A minibinder against a HIT family protein

The starting design was a 94-residue minibinder that laid a beta sheet against a largely helical patch of its target, a HIT family protein from Eubacteriales. All structures and binding outcomes here came from computation, and none was measured.

Target: MTGGIILNCLYCEKGEKLESFTLKICELKTTILYLFKEQSYRGRVVLVLKRHAEELFELTRQEQEDFIADLCLVTKAASNLFAADKINCGMYGDTVKHLHVHVVPKKEGKLDWNGIPQMNPNQVYLTDEEYEEMIRAYRDYIASKQD

Starting design: MAKKSKKQKDLIRKQAIEVAKKHAKKFKKILEKKDEAIEDVTVIAPDDKNPDEEIEYDARIVAFKGPDGQEIAIIIVFDDGGIVIVTVPLGDLL

This is the structural model for those sequences.
Amino acid sequence: MTGGIILNCLYCEKGEKLESFTLKICELKTTILYLFKEQSYRGRVVLVLKRHAEELFELTRQEQEDFIADLCLVTKAASNLFAADKINCGMYGDTVKHLHVHVVPKKEGKLDWNGIPQMNPNQVYLTDEEYEEMIRAYRDYIASKQD
Amino acid sequence: MAKKSKKQKDLIRKQAIEVAKKHAKKFKKILEKKDEAIEDVTVIAPDDKNPDEEIEYDARIVAFKGPDGQEIAIIIVFDDGGIVIVTVPLGDLL
């Protein structure tokens, strides 16, 4: 039964494992946007492909175009909303192979400027109200760019 | 804003709303030509512990038209990540 094998992917299952470290922001054309709960880099999000694919080269040409368009919108949102001096994008997956991108706003003079983002650097967690405000800001900005 | 008292957060929110309202007419004009307006500002609020003193909070304003075109959304984001969201009906900006 091939369906049970897919259920070992936390991004496909969308269950407690995913909810333990993310909060859903919105769905885009070919991706789902999640707020990363650890906020050492304020505004950090994870952009996740809707279907299970593991590498960019597995995508159709149209999916590649839609994925990059989604990423462009998200990086613009993160940059504008959090006054980033630079956005870092990290596409990993040694353990969780489902295609996803960490989008990390960075500011000169702040954590890891001229370095690369860490996964869980300072264990900064926000209040529920603070998360809700960030999610609403992303949702409203992204909605304003879509018809 | 995570370490600020509730009273200090409320004072900052009040001033941020006033800053947003003061800029709203300018943002309406910008948004007639662009799909967003961005401005870096300083929000000045009283110190809740020393009311004769003021504290400066650097912030960014990001403004855009709402989805039905009847309002302007104004998002104020502070350096510490605090967020204030203000919606201004276009009818109020004649």

The binder's Val62, Phe64, Ile75, Val77 and Ile83 covered a hydrophobic stretch that included the target's Leu81, Phe82, Met134, Ala137 and Tyr141. Polar contacts lay around it, among them salt bridges from binder Arg13, Glu36 and Asp79 to target Glu133, Lys145 and Lys107, respectively. Each trial mutated the best binder so far, called the template.

Trial 1. Glu36Tyr + Ile83Val yielded a far looser predicted binder. Glu36, in a loop, had hydrogen-bonded to the target's Asn80 and Tyr141 and paired with Lys145, while Ile83, on strand 4, had rested on target Glu133, Met134 and Ala137. The variant could not be placed reliably. Losing the charge, the hydrophobic bulk or both may have been responsible.

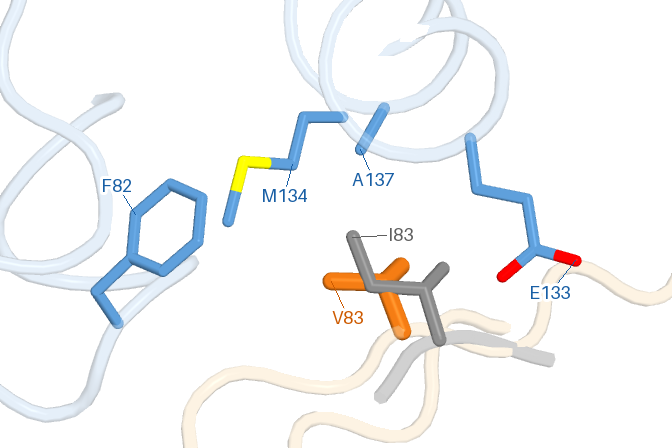
Ile83Val near target Phe82, Glu133, Met134 and Ala137, with the old side chain gray, the new one orange and target residues blue. Only one of the repeated predictions is pictured each time, with dashes for its possible hydrogen bonds; a bond that most other predictions lack is treated as absent in the text.

Trial 2. With Gly66Phe, the predicted interface was about as good as the template's. The glycine on strand 2 had made no lasting contact, and the new ring lay against target Asp140. A carboxylate is a poor partner for a hydrophobic ring, which may explain why glycine stayed.

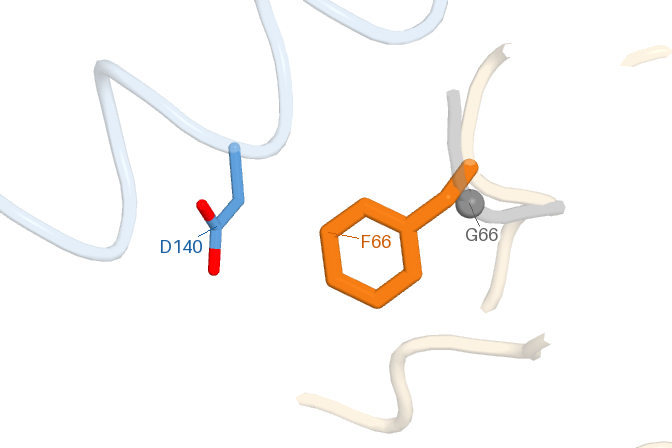
Gly66Phe beside target Asp140.

Trial 3. The Asp35His + Phe64Tyr variant was computed to be a much weaker binder. Asp35, in a loop, had made a backbone hydrogen bond to target Lys145, and Phe64, on strand 2, had covered target Asp140, Tyr141 and Ser144. No dependable pose emerged, and this trial could not separate the two mutations.

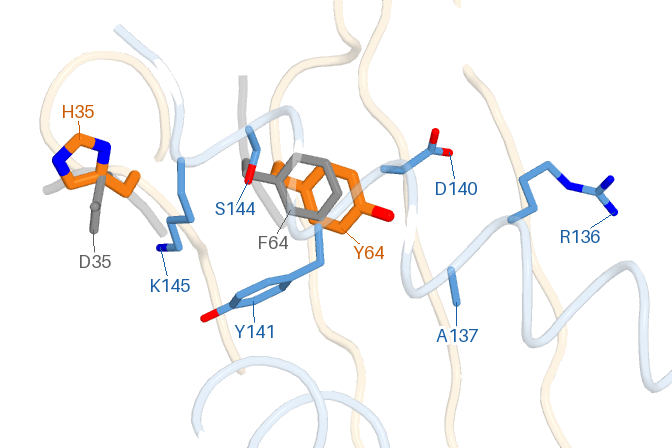
Asp35His + Phe64Tyr with target Asp140, Tyr141, Ser144 and Lys145.

Trial 4. Carrying Asp79Glu, the binder was expected to bind like the template. The salt bridge from strand 3 to target Lys107 dwindled to a grazing contact, and binder Ile83 left target Ala137. That bridge apparently mattered little, and the template was unchanged.

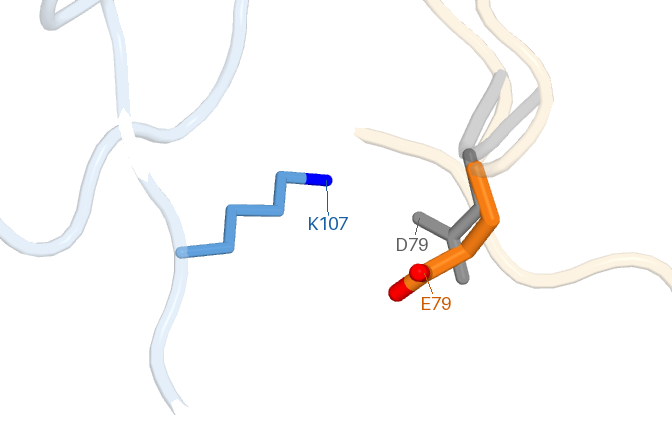
Asp79Glu beside target Lys107.

Trial 5. When Phe64Leu was introduced, predicted binding improved. Leucine met the same target residues, Asp140, Tyr141 and Ser144, and binder Arg60 gained a hydrogen bond to the backbone of target Asn80. The smaller side chain may have let the sheet settle more snugly against the helix. This became the template.

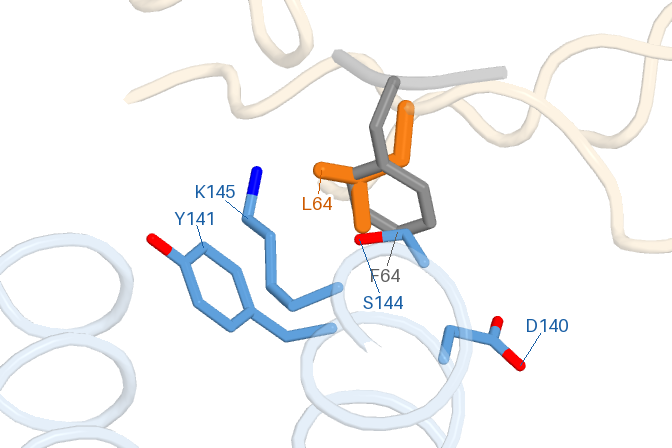
Phe64Leu against target Asp140, Tyr141, Ser144 and Lys145.

Trial 6. Arg60Gln + Thr87Arg gave a tighter modelled binder. On strand 2, glutamine kept arginine's contacts with target Asn80 and Ala83. On strand 4, where threonine had lacked a steady partner, Arg87 formed a salt bridge with target Asp140 and lay along Arg136 despite their like charges. The pose shifted: binder Lys3, Pro67 and Ile72 reached target Tyr125, Ala143 and Asp140, while binder Ile75 lost its packing. The new bridge was a plausible cause, though not isolated, and both mutations were carried forward.

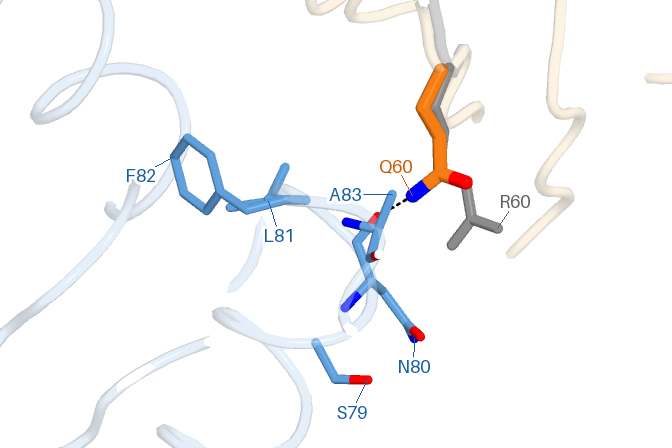
Arg60Gln near target Ser79, Asn80, Leu81 and Ala83.

Trial 7. For Glu36Trp + Ile38Trp, the computed interface was far poorer than the template's. Glu36 had held its polar network, and Ile38, on strand 1, had leaned on target Asn80. With no convincing pose to inspect, crowding by two large rings and the lost charge remained guesses.

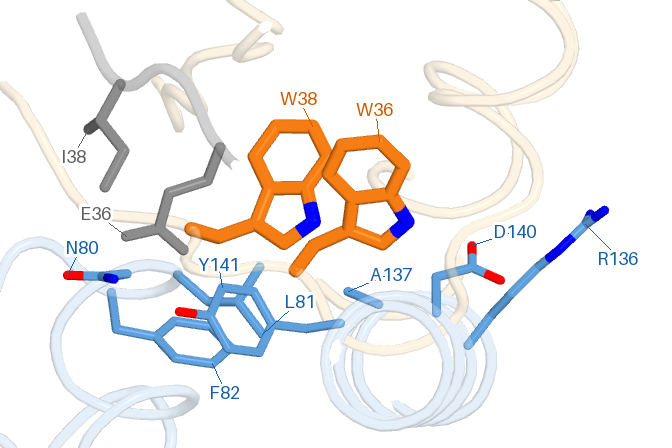
Glu36Trp + Ile38Trp, laid onto the earlier design's pose, near target Asn80, Leu81 and Tyr141.

Trial 8. The Arg13Tyr + Glu36Arg variant was a much weaker binder in the prediction. Arg13, on helix 1, had paired with target Glu133, and Glu36 with target Lys145. The mutations removed both pairings and would have set a positive charge near that lysine, although the pose was too uncertain to confirm a clash.

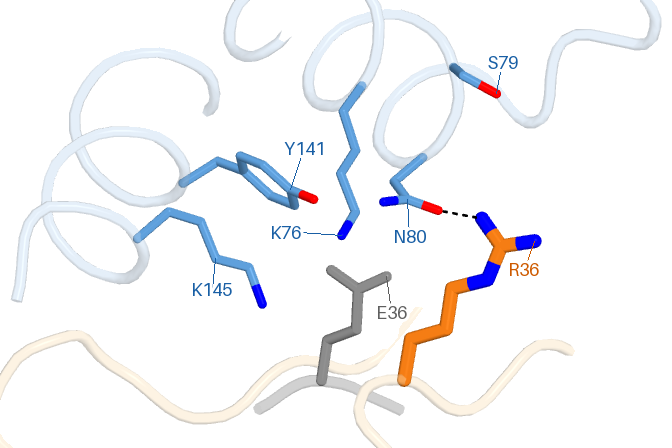
Glu36Arg near target Asn80, Tyr141 and Lys145.

Trial 9. With Asp80Glu, the binder was predicted to bind better than the template. This loop residue kept its backbone hydrogen bond to target Arg42, while binder Asp35 lost its own to target Lys145. A longer acid might suit the nearby arginine, but the contacts did not explain the gain. Glu80 joined the template.

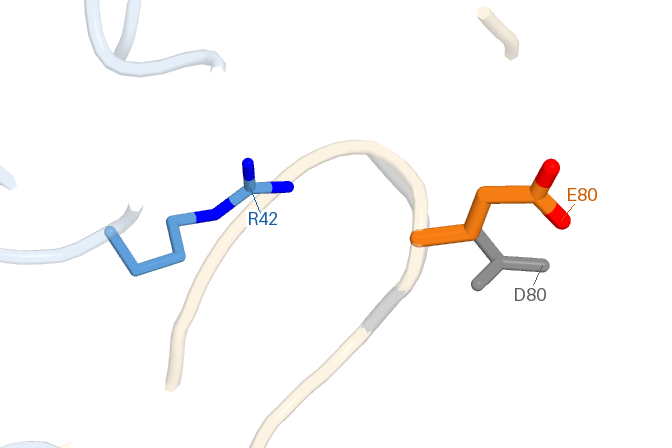
Asp80Glu beside target Arg42.

Trial 10. When Glu36Phe was introduced, computed binding fell sharply. The ring touched target Asn80 and Lys145 but could supply neither the hydrogen bonds nor the salt bridge, and binder Val62 also lost target Tyr141. As a lone mutation, it gave the clearest evidence that this site favored a carboxylate.

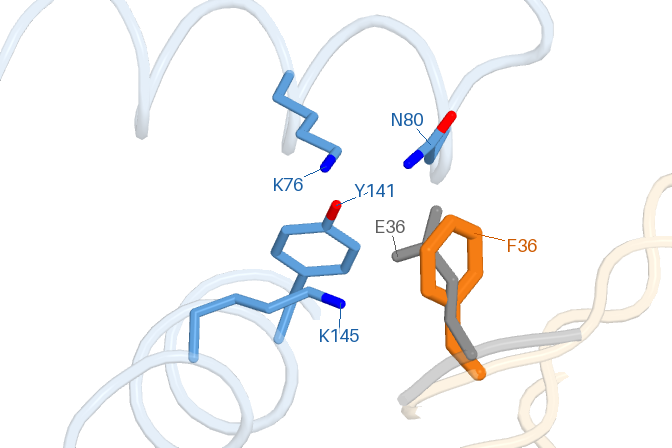
Glu36Phe among target Lys76, Asn80, Tyr141 and Lys145.

Trial 11. Lys3Ala + Leu64Pro yielded a looser predicted binder. Lys3, near the amino terminus, had bonded to the backbone of target Tyr125 and paired with Glu130, whereas alanine only brushed that region. Pro64 still met target Tyr141 and Ser144, but binder Val62 lost target Leu81. Proline lacks a backbone NH and may have distorted the strand, though either mutation could have contributed.

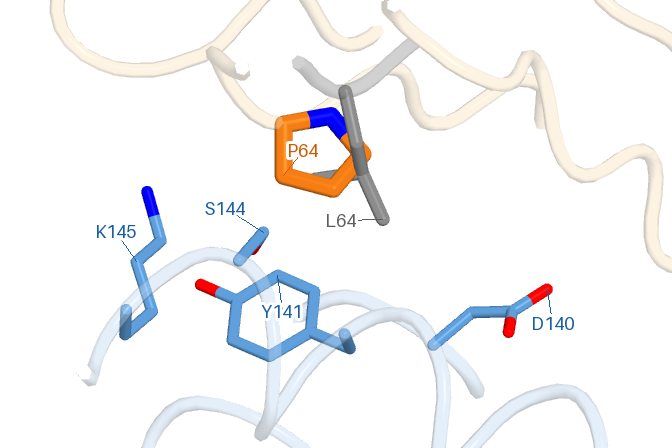
Leu64Pro against target Asp140, Tyr141, Ser144 and Lys145.

Trial 12. With Leu64Tyr, the modelled interface was far worse than the template's. Tyrosine retained target Tyr141 and Ser144, but binder Asp35 lost its salt bridge to target Lys145, and binder Val62 lost target Leu81. Together with trial 5, this suggested that an aromatic ring here pushed its neighbours out of place.

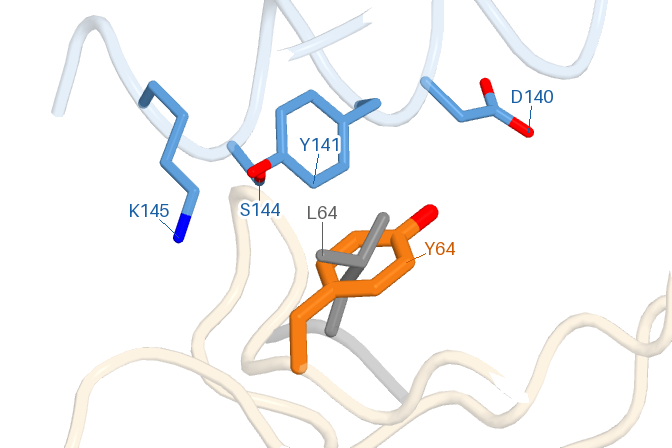
Leu64Tyr against target Asp140, Tyr141, Ser144 and Lys145.

Trial 13. The Asp35Glu + Val62Leu variant was expected to be a weaker binder. Glu35 kept the salt bridge to target Lys145 but no longer packed against it, and Leu62, on strand 2, touched target Leu81 and Tyr141 as valine had. Either longer side chain may have fitted less well; the contacts did not settle which.

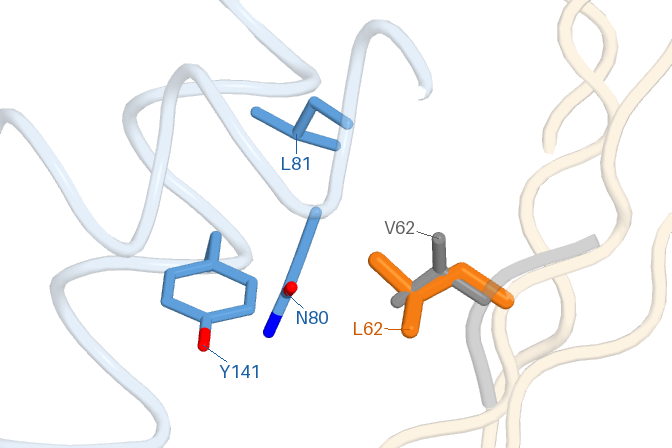
Val62Leu near target Asn80, Leu81 and Tyr141.

Trial 14. Carrying Val62Gln, the binder fared far worse than the template in predicted binding. Valine had sat against target Leu81 and Tyr141, and the variant found no reliable pose. A longer, polar side chain probably suited this hydrophobic spot poorly.

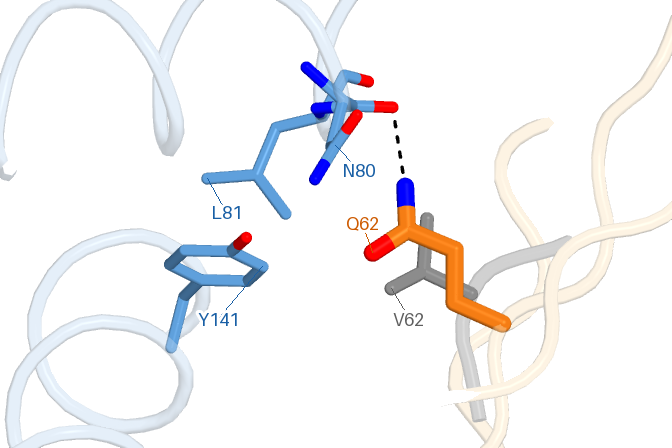
Val62Gln near target Asn80, Leu81 and Tyr141.

Trial 15. When Ile83Phe was introduced, modelled binding declined steeply. By now Ile83 lay against target Phe82, Glu130 and Met134, with a backbone hydrogen bond to Glu130. Phenylalanine kept only Met134 and reached target Arg42 and Leu126 instead, while binder Ile76 and Asp79 lost contacts with target Phe82 and Arg42. The ring was probably too large.

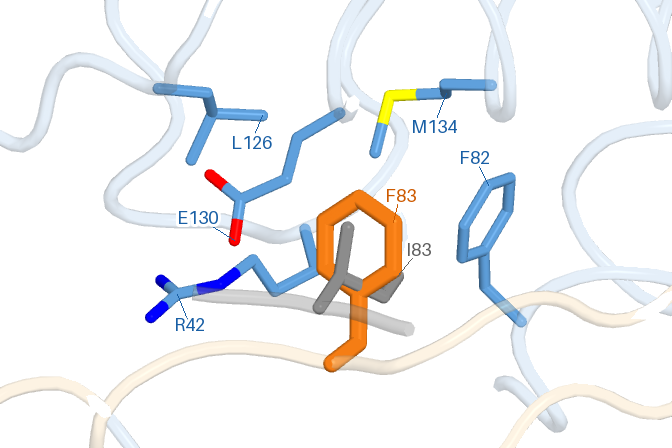
Ile83Phe among target Arg42, Phe82, Leu126, Glu130 and Met134.

Trial 16. Gln60Arg gave a tighter computed binder. The restored arginine hydrogen-bonded to the backbone of target Ser79 as well as Asn80 and still touched Ala83, while binder Phe78 gained target Lys107. A guanidinium can serve neighbouring carbonyls at once, which may explain the gain. Arg60 was kept, and the result hinted that Arg87 had driven trial 6.

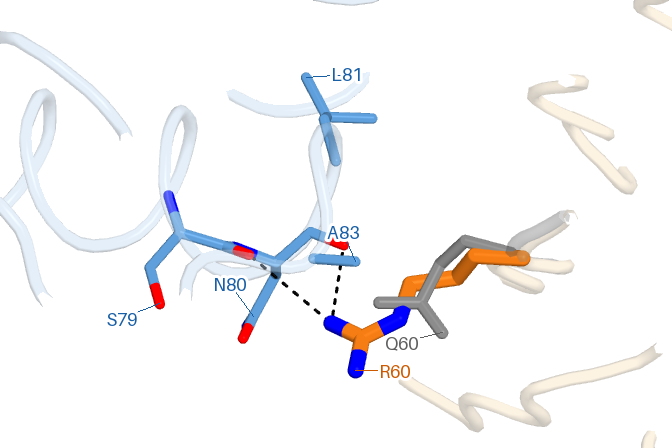
Gln60Arg near target Ser79, Asn80, Leu81 and Ala83.

Trial 17. For Lys3Met, the predicted interface was roughly equal to the template's. The hydrogen bond to the backbone of target Tyr125 vanished and methionine found no steady partner, while binder Lys9 came against target Glu130. The lysine at position 3 stayed but seemed dispensable, making proline the likelier cause in trial 11.

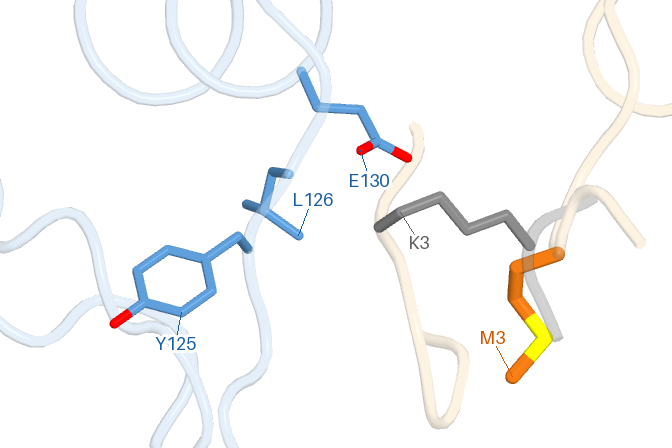
Lys3Met near target Tyr125, Leu126 and Glu130.

The best design came from trial 16 and differed from the start by Phe64Leu + Asp80Glu + Thr87Arg. It was predicted to bind far better, with a confidently modelled interface.

Final design: MAKKSKKQKDLIRKQAIEVAKKHAKKFKKILEKKDEAIEDVTVIAPDDKNPDEEIEYDARIVALKGPDGQEIAIIIVFDEGGIVIVRVPLGDLL

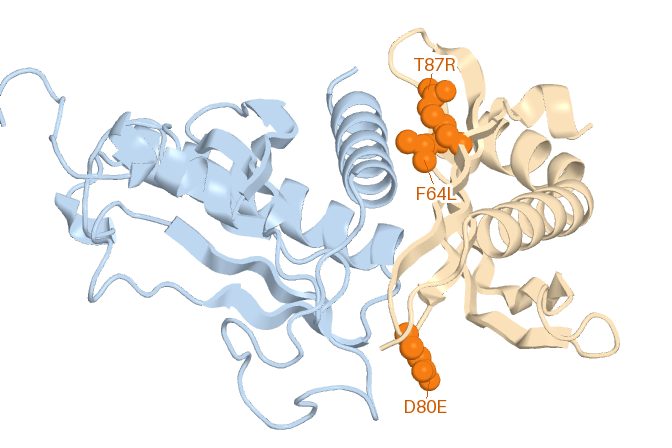
The final complex, with the target pale blue, the binder pale orange and side chains that differ from the start as orange spheres.

For this target, the predictions favored moderately sized aliphatic side chains in the core: binder Val62 against target Leu81 and Tyr141, Leu64 against target Tyr141 and Ser144, and Ile83 against target Phe82 and Met134. Binder Ile74, Ile76, Phe78 and Ile85 extended that surface but were never varied.

At the rim, they favored binder Glu36 facing target Asn80, Tyr141 and Lys145, Arg60 reaching the backbone of target Ser79 and Asn80, Glu80 near target Arg42, and probably Arg87 opposite target Asp140. Binder positions 3, 66 and 79 tolerated the substitutions tried. The predictions argued against giving up the acid at binder position 36, placing a polar side chain at 62, and putting aromatic rings at 64 or 83, and less certainly against proline in strand 2.